Substitutions in a minibinder against profilin

The target is profilin from Percomorphaceae.

Target sequence: MSWDQYISNLLTPNEDGSMVIQHAAICGIATESVWASSTGFNVTPEEIKKLMSNRANFSKCGPFIAGKKCMMLRDDLDEEKMYTLQLRTSTDAEGNNYSVCVGKTLSALIIVQGYKDVSGGPICTKLYKIVDYLREQNI

Starting binder sequence: SEERARERRARLTSGFRRAELVRRGTMELKELHRQPFRDFAAFLRSPEGQRQLERDFSPEERAEFARAARDLERLLA

Modelled complex:
């Protein structure tokens, strides 16, 4: 399965038909580069570097994801059996904000953004299944 | 900082360990492993990777890692 196929799988509706993830990117930690992403979800090397750095300041000055300023809600990115960081974007000019979840494997950061009005729980749950599988595969 | 240096060192050491497991046949090289290994190999050859190796590892460690990197690239070819 290619990394583009992993993106497609993340974007696919859940078995109950619900559509929870609108954008996804899979990024290499070593090179701070994007291996695959959904169209228009432009995560930058600087954003990846920030996520891999000291996140202590995220509670006060959150990171950017694909150019959107985020507020940190919960940092379990380095926690065994979790490996996720829960964020929410600032409200845009149209009044919308979005859940964002970052998952960490041995080699990759996987970043997902939900559709408007979708809570962080469902997107984080779907992301974690992939993170857990990849870690089991030593990725 | 020293904490960040330790994290960078640990990440590289982990990457070399995974490559060694594949080389020894202890871990199967599946298609999904190829991009992560290409990514790691590319970093090691980059100026940034070389600076990190020189800063965080001894000459002896760097020689060992260079051999492992060459073996990894052969496996990926």
């Amino acid at each position: 399965m290619s990394w583009d196929q992993y993106i497609s799988n993340l974007l696919t509706p859940n078995e109950d038909g619900s559509m929870v993830i609108q954008h996804a990117a899979i990024c290499g930690i070593a090179t701070e580069s994007v291996w695959a992403s959904s169209t228009g979800f432009n995560v930058t090397p600087e954003e990846i570097k920030k996520l891999m750095s000291n996140r202590a300041n995220f509670s006060k000055c959150g990171p950017f994801i694909a150019g959107k300023k985020c507020m940190m809600l919960r940092d379990d990115l380095d926690e065994e059996k979790m490996y996720t960081l829960q964020l929410r974007t600032s409200t845009d000019a149209e009044g919308n904000n979005y859940s964002v979840c970052v998952g960490k494997t041995l080699s990759a950061l996987i970043i997902v953004q939900g559709y408007k009005d979708v809570s962080g729980g469902p997107i984080c749950t779907k992301l974690y299944k992939i993170v857990d599988y990849l870690r089991e595969q030593n990725i | 900082s020293e904490e960040r240096a330790r994290e960078r060192r640990a990440r590289l050491t982990s990457g070399f360990r995974r490559a060694e497991l594949v080389r020894r046949g202890t871990m199967e090289l599946k298609e999904l492993h190829r991009q992560p290994f290409r990514d790691f190999a590319a970093f090691l050859r980059s100026p940034e990777g070389q600076r990190q190796l020189e800063r965080d590892f001894s000459p002896e460690e760097r020689a060992e890692f260079a051999r492992a990197a060459r073996d990894l690239e052969r496996l990926l070819a």

All structures here are modeled, and the effects on binding are estimates that have not been tested by experiment.

The interaction between the target and the R18Q/P36S variant is predicted to suffer greatly. In the starting binder, R18 on helix 1 lies against target L106 and N138 and hydrogen bonds to S107, while P36 on helix 2 sits against target W3, W35 and S107. The variant has no reliable pose. Glutamine lacks arginine's reach and charge, and serine offers tryptophans less nonpolar surface than proline does, so either could be responsible.

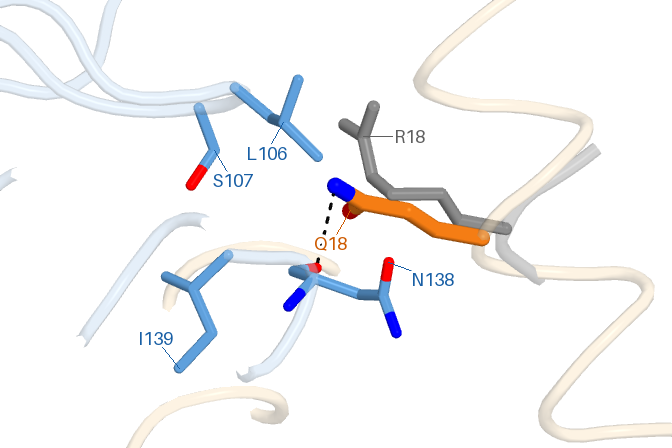
R18Q near target L106, S107, N138 and I139, with the old side chain in gray, the new one in orange and target residues in blue. Only one of the repeated predictions is pictured each time, with dashes for its possible hydrogen bonds; some don't hold up in repeat predictions, and the text doesn't count them.

Q35L/P36L leaves the binder's predicted hold much looser than that of the starting sequence, which is still the working design. Binder Q35 and P36 both rest on target W3 and W35. Leucine might seem a natural partner for those rings, but the variant cannot be placed with confidence. Shape may matter more here than added hydrophobicity.

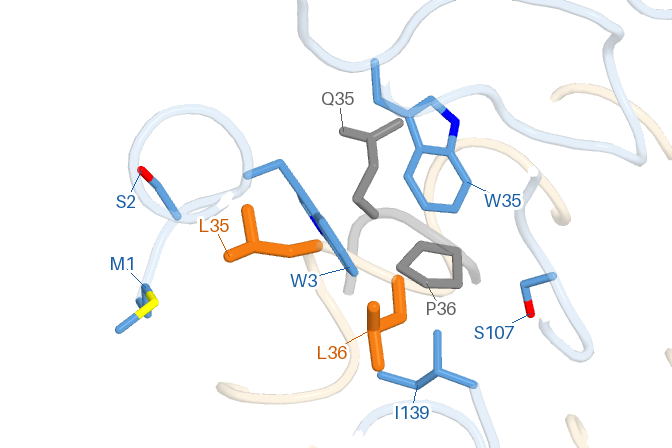
Q35L/P36L laid onto the earlier design's pose, near target W3, W35, S107 and I139.

In the D39Q variant, the modeled interaction with the target is greatly weakened. Binder D39, on helix 2, hydrogen bonds to the side chain and backbone of target T31 and touches both T31 and W35. Glutamine is longer and neutral, and no dependable pose emerges with it. A short carboxylate probably suits the polar groups of this target loop better.

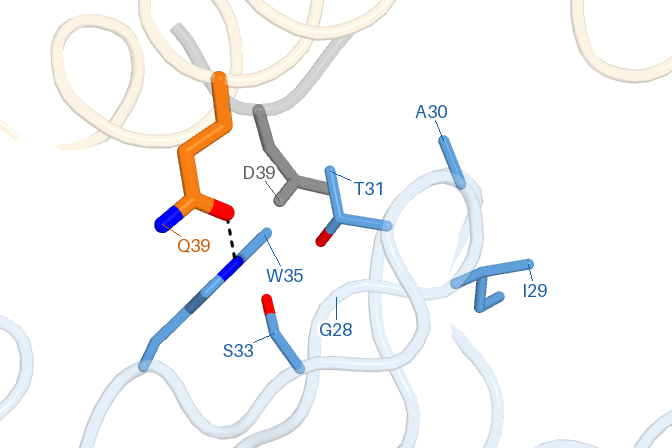
D39Q near target A30, T31, S33 and W35.

The interaction between the target and the L32M variant is predicted to benefit. Binder L32, on helix 2, touches only target I139. Methionine keeps that contact and reaches Y133 and Q137 on the target's last helix, and binder P36 now meets I139 too. The longer, unbranched side chain likely settles along this surface more easily than leucine. L32M joins the working design.

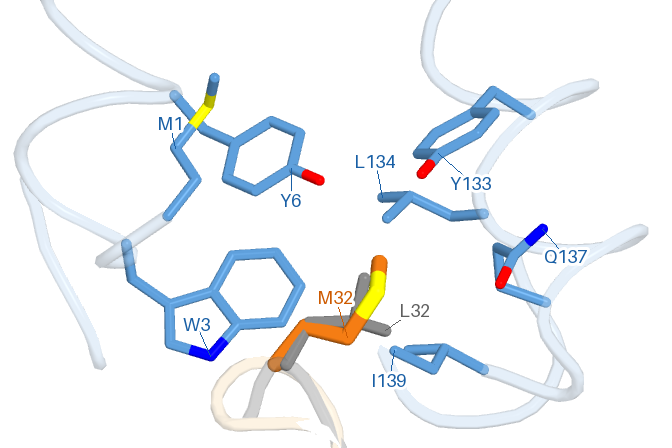
L32M near target W3, Y133, Q137 and I139.

K30R/D39E leaves the computed hold on the target far looser than in the working design. Binder K30, in the loop before helix 2, hydrogen bonds to target Q137, and D39 bonds to target T31. Both substitutions preserve charge, yet the variant has no trustworthy pose. Side-chain length or hydrogen-bond geometry may matter at one or both sites.

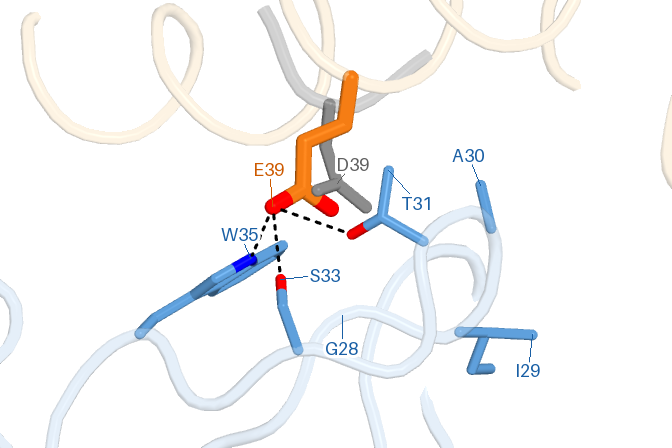
D39E near target A30, T31, S33 and W35.

In the T13I/A68L variant, the predicted interaction with the target is greatly strengthened. Binder position 13 is on helix 1 and position 68 on helix 4, and neither touches the target consistently before or after, so direct contacts do not explain the gain. The more hydrophobic side chains may steady the binder's own fold, though that is a guess, and their contributions cannot be separated. Both are carried forward with L32M as the working design.

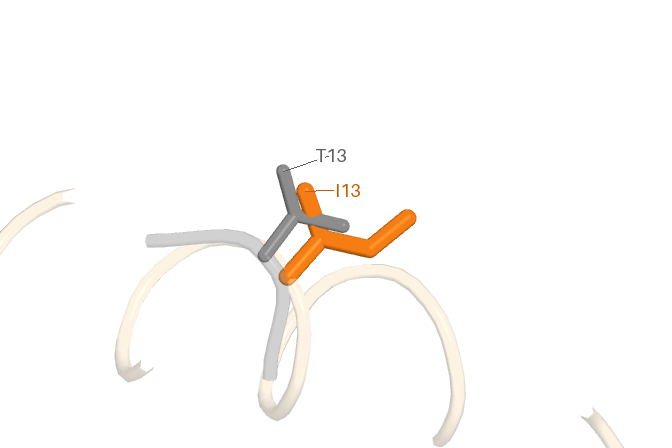
T13I, with no target residue close enough to be drawn.

The interaction between the target and the R11K/A42M variant is expected to suffer badly. Binder R11, on helix 1, only grazes target I29 and M52, and lysine makes no lasting contact. On helix 2, M42 packs against target T31, which alanine merely brushed. Binder P36 also picks up target S107, and D39 gains a hydrogen bond to target W35. The contacts give little account of such a large loss, and the added ones evidently guarantee nothing.

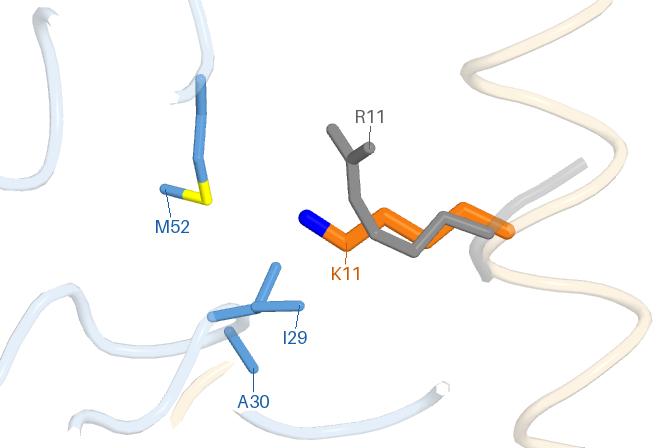
R11K near target I29, A30 and M52.

P36I leaves the modeled hold much looser than in the working design. Binder P36 is now nestled among target W3, W35 and I139, and with isoleucine there is no convincing pose. This substitution comes alone, so position 36 itself is sensitive. Proline's compact ring often stacks well on aromatic side chains, and it also restrains the backbone. Isoleucine, though nonpolar, probably reproduces neither effect.

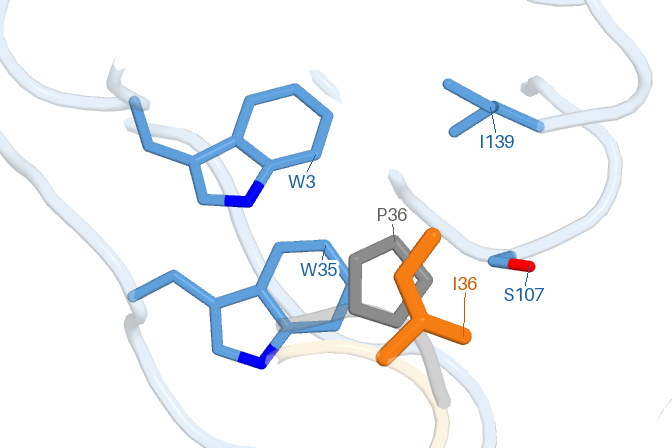
P36I near target W3, W35, S107 and I139.

In the H33R/P36V variant, the computed interaction is sharply weakened. On helix 2, R33 does what histidine did, hydrogen bonding to the backbone of target Q137 and touching I139. Binder V36 keeps target W35 and adds S107, but loses W3 and I139. Meanwhile binder M32 leaves target Y133 and Q137 for M1 and S2, and its backbone bonds to W3. This suggests that helix 2 sits differently, although neither substitution can be singled out.

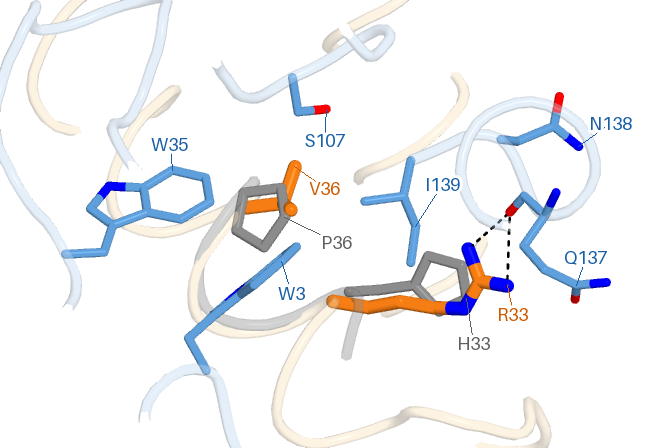
H33R/P36V near target W35, S107, Q137 and I139.

The interaction between the target and the L21F/P36D variant is predicted to suffer heavily. Binder L21, on helix 1, just reaches target N138, and phenylalanine adds bulk there. Aspartate puts a charge where P36 meets the target's tryptophans and I139. With no reliable pose, the cause is uncertain, but shielding a carboxylate from water in such a nonpolar spot is likely to be costly.

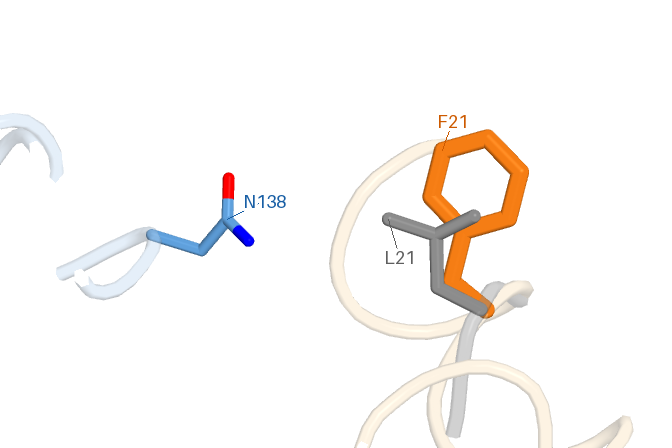
L21F laid onto the earlier design's pose, near target N138.

E31Q leaves the binder's expected hold far looser than in the working design. Binder E31, on helix 2, has only a glancing contact with target M1, and glutamine has no steady one. Neighboring binder M32 also loses target Y133. These changes look small for the size of the drop. The negative charge may help stabilize the start of the helix and so position M32, but the contacts do not establish that.

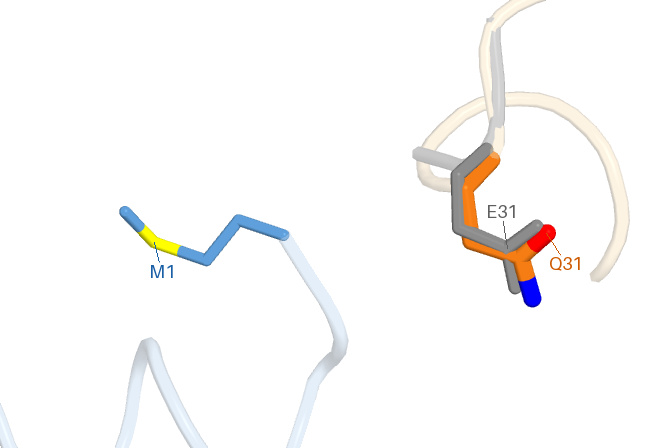
E31Q near target M1.

In the M27V variant, the predicted interaction is much weakened. Binder M27, in the loop before helix 2, lies against target N138, which the shorter, branched valine scarcely reaches. A new hydrogen bond from binder D39 to the backbone of target A30 does not make up the difference. Methionine's length seems useful here, and valine may also alter the loop's shape.

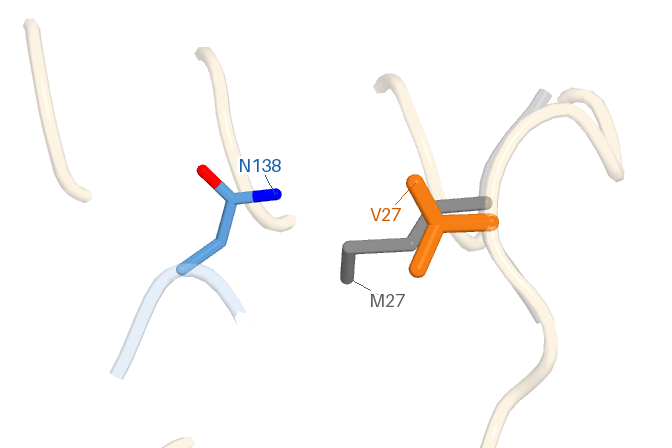
M27V near target N138.

The modeled interaction between the target and the R4H/P36V variant suffers greatly. Binder R4, on helix 1, touches target S53, and the shorter histidine loses that contact. Binder V36 retains target W35 and I139 and adds S107, but gives up W3, which binder M32 now touches. Both variants containing valine at 36 thus lose its contact with target W3. That fits a preference for proline, although valine is not tested alone.

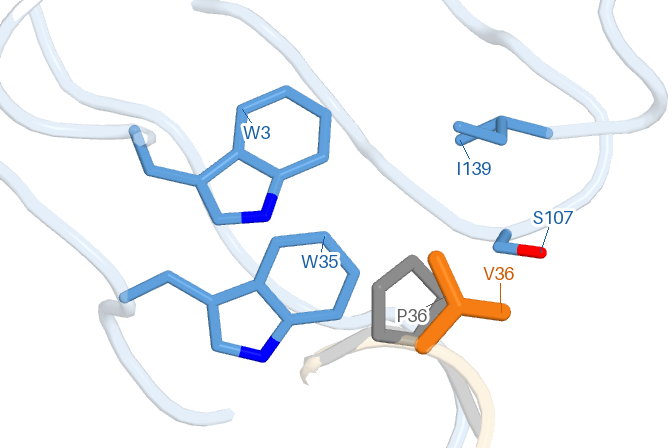
P36V near target W3, W35, S107 and I139.

M27E/M32L leaves the predicted hold far looser than in the working design. Glutamate puts a charge where binder M27 rests on target N138, and leucine undoes the substitution that extended position 32 to target Y133 and Q137. The variant cannot be confidently placed. Since the starting binder does adopt a pose with L32, the reversal alone may not account for this.

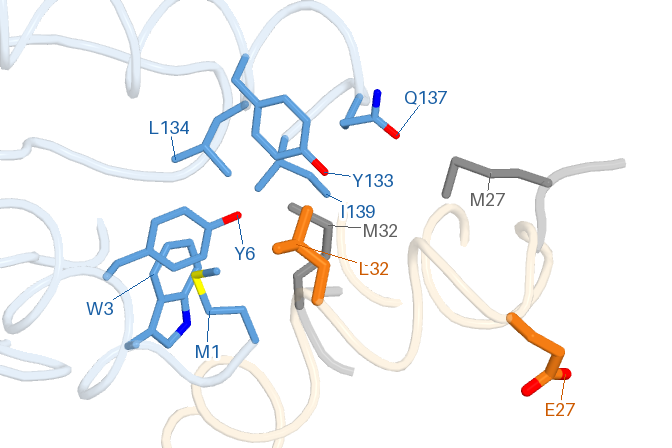
M27E/M32L, with target Y133, Q137 and I139 among the residues drawn.

In the D39E/A42L variant, the interaction is computed to be greatly weakened. Binder E39 keeps aspartate's contacts with target T31 and W35 and adds hydrogen bonds to S33 and W35, while L42 loses alanine's light touch on T31. Farther along the interface, binder M32 loses target Y133 and binder Q35 loses W3. The longer acid may make its new bonds at the price of displacing helix 2, but A42L could also contribute.

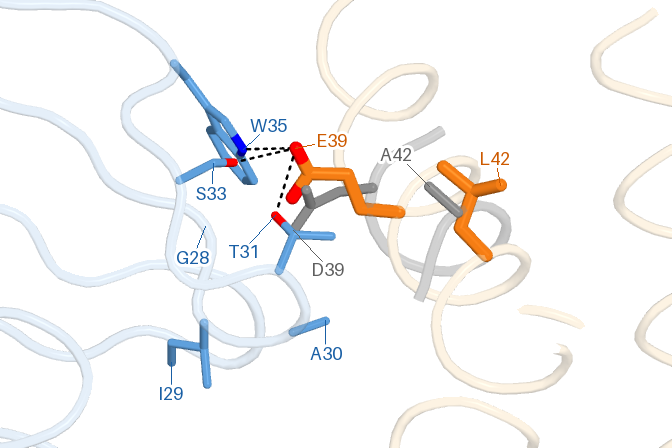
D39E/A42L near target T31, S33 and W35.

The interaction between the target and the P36E variant is predicted to suffer severely. Glutamate replaces the binder's compact contact with target W3, W35 and I139 by a long, charged side chain, and no credible pose results. Taken with P36I, this suggests that the site wants proline's particular shape or backbone restraint, whatever the polarity of the replacement.

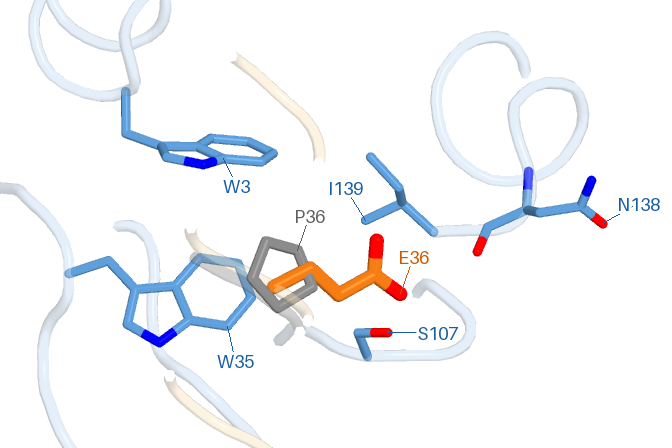
P36E laid onto the earlier design's pose, near target W3, W35 and I139.

P36A/D39E leaves the modeled hold much looser than in the working design. Alanine removes most of the ring that binder P36 presents to the target's tryptophans, and glutamate lengthens the side chain bonded to target T31. Again the pose is unreliable. A small residue at 36 brings no rescue in this pairing, though the two effects cannot be told apart.

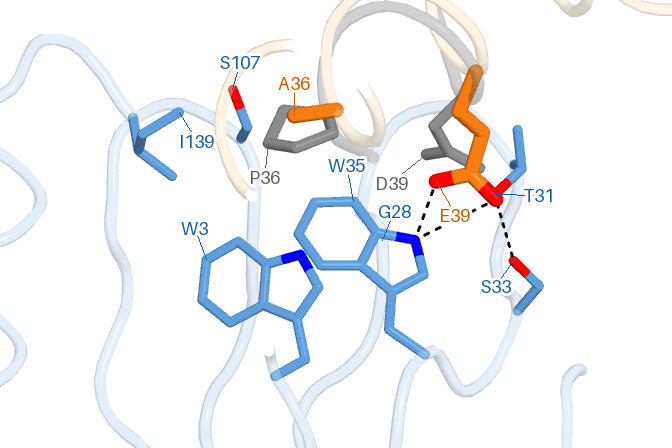
P36A/D39E near target W3, T31, W35 and I139.

In the M32L/D39V variant, the expected interaction is greatly weakened. Binder position 32 returns to the leucine that earlier reached only target I139, and the valine side chain at 39 cannot hydrogen bond to target T31. There is no dependable pose to inspect, and both changes plausibly contribute.

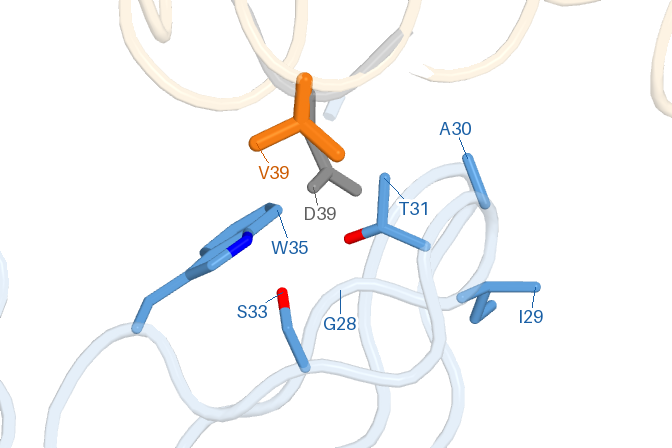
D39V laid onto the earlier design's pose, near target T31, S33 and W35.

The interaction between the target and the D39I variant is predicted to suffer greatly. Isoleucine still packs against target T31 and W35 but loses the hydrogen bond to T31. Binder R18 trades its bond to target S107 for simple contact and loses N138, and binder M32 loses I139. New contacts from binder F40 to target A30 and from the M32 backbone to target W3 do not compensate. Filling the space at 39 seems insufficient, and aspartate's bond may help align the wider interface.

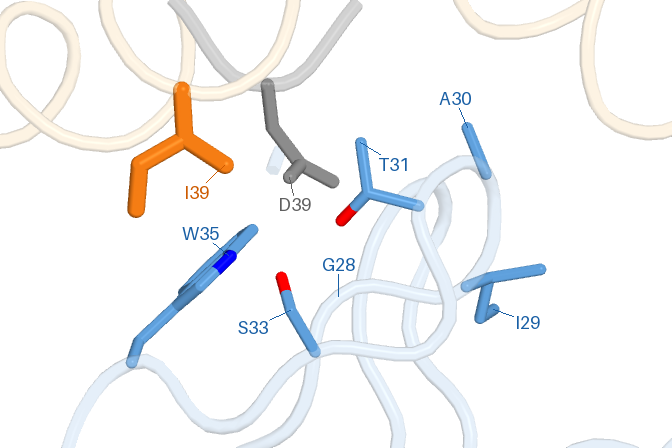
D39I near target A30, T31 and W35.

The best design overall is T13I/L32M/A68L, which has a confidently modeled interface and is predicted to bind far better than the starting sequence.

Final binder sequence: SEERARERRARLISGFRRAELVRRGTMELKEMHRQPFRDFAAFLRSPEGQRQLERDFSPEERAEFARLARDLERLLA

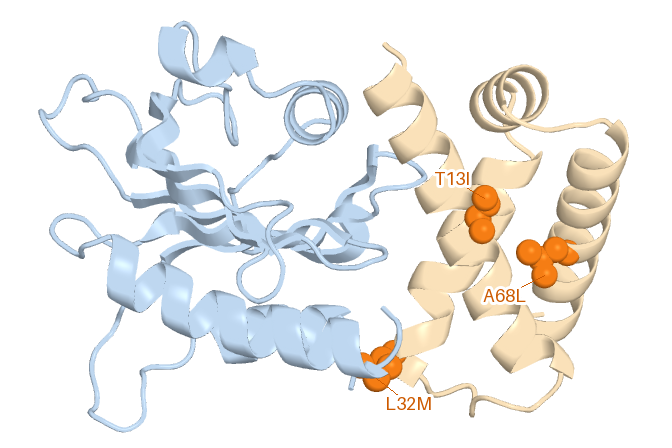
The whole final complex, with the target in pale blue, the binder in pale orange and the side chains that differ from the start as orange spheres.

The predictions favor a binder whose helix 2 carries most of the interface. They favor a long, flexible nonpolar methionine at 32 against target Y133, Q137 and I139, proline at 36 against target W3, W35 and I139, and a short aspartate at 39 bonded to target T31. Methionine at 27, beside target N138, and glutamate at 31 are also preferred over the single replacements tried. Away from the target, I13 and L68 are favored as a pair.

The remaining contacts come from binder R4 on target S53, R18 on L106, S107 and N138, K30 and H33 bonded to Q137, Q35 on the two tryptophans, and F43 on A30. None of these binder positions is tested alone, so keeping them is simply the cautious choice.

The predictions argue against replacing binder P36, lengthening or neutralizing D39, putting a short, branched residue at 27, or removing the charge at 31. They also give no support to chasing extra contacts at the expense of those that binder M32 and P36 already make.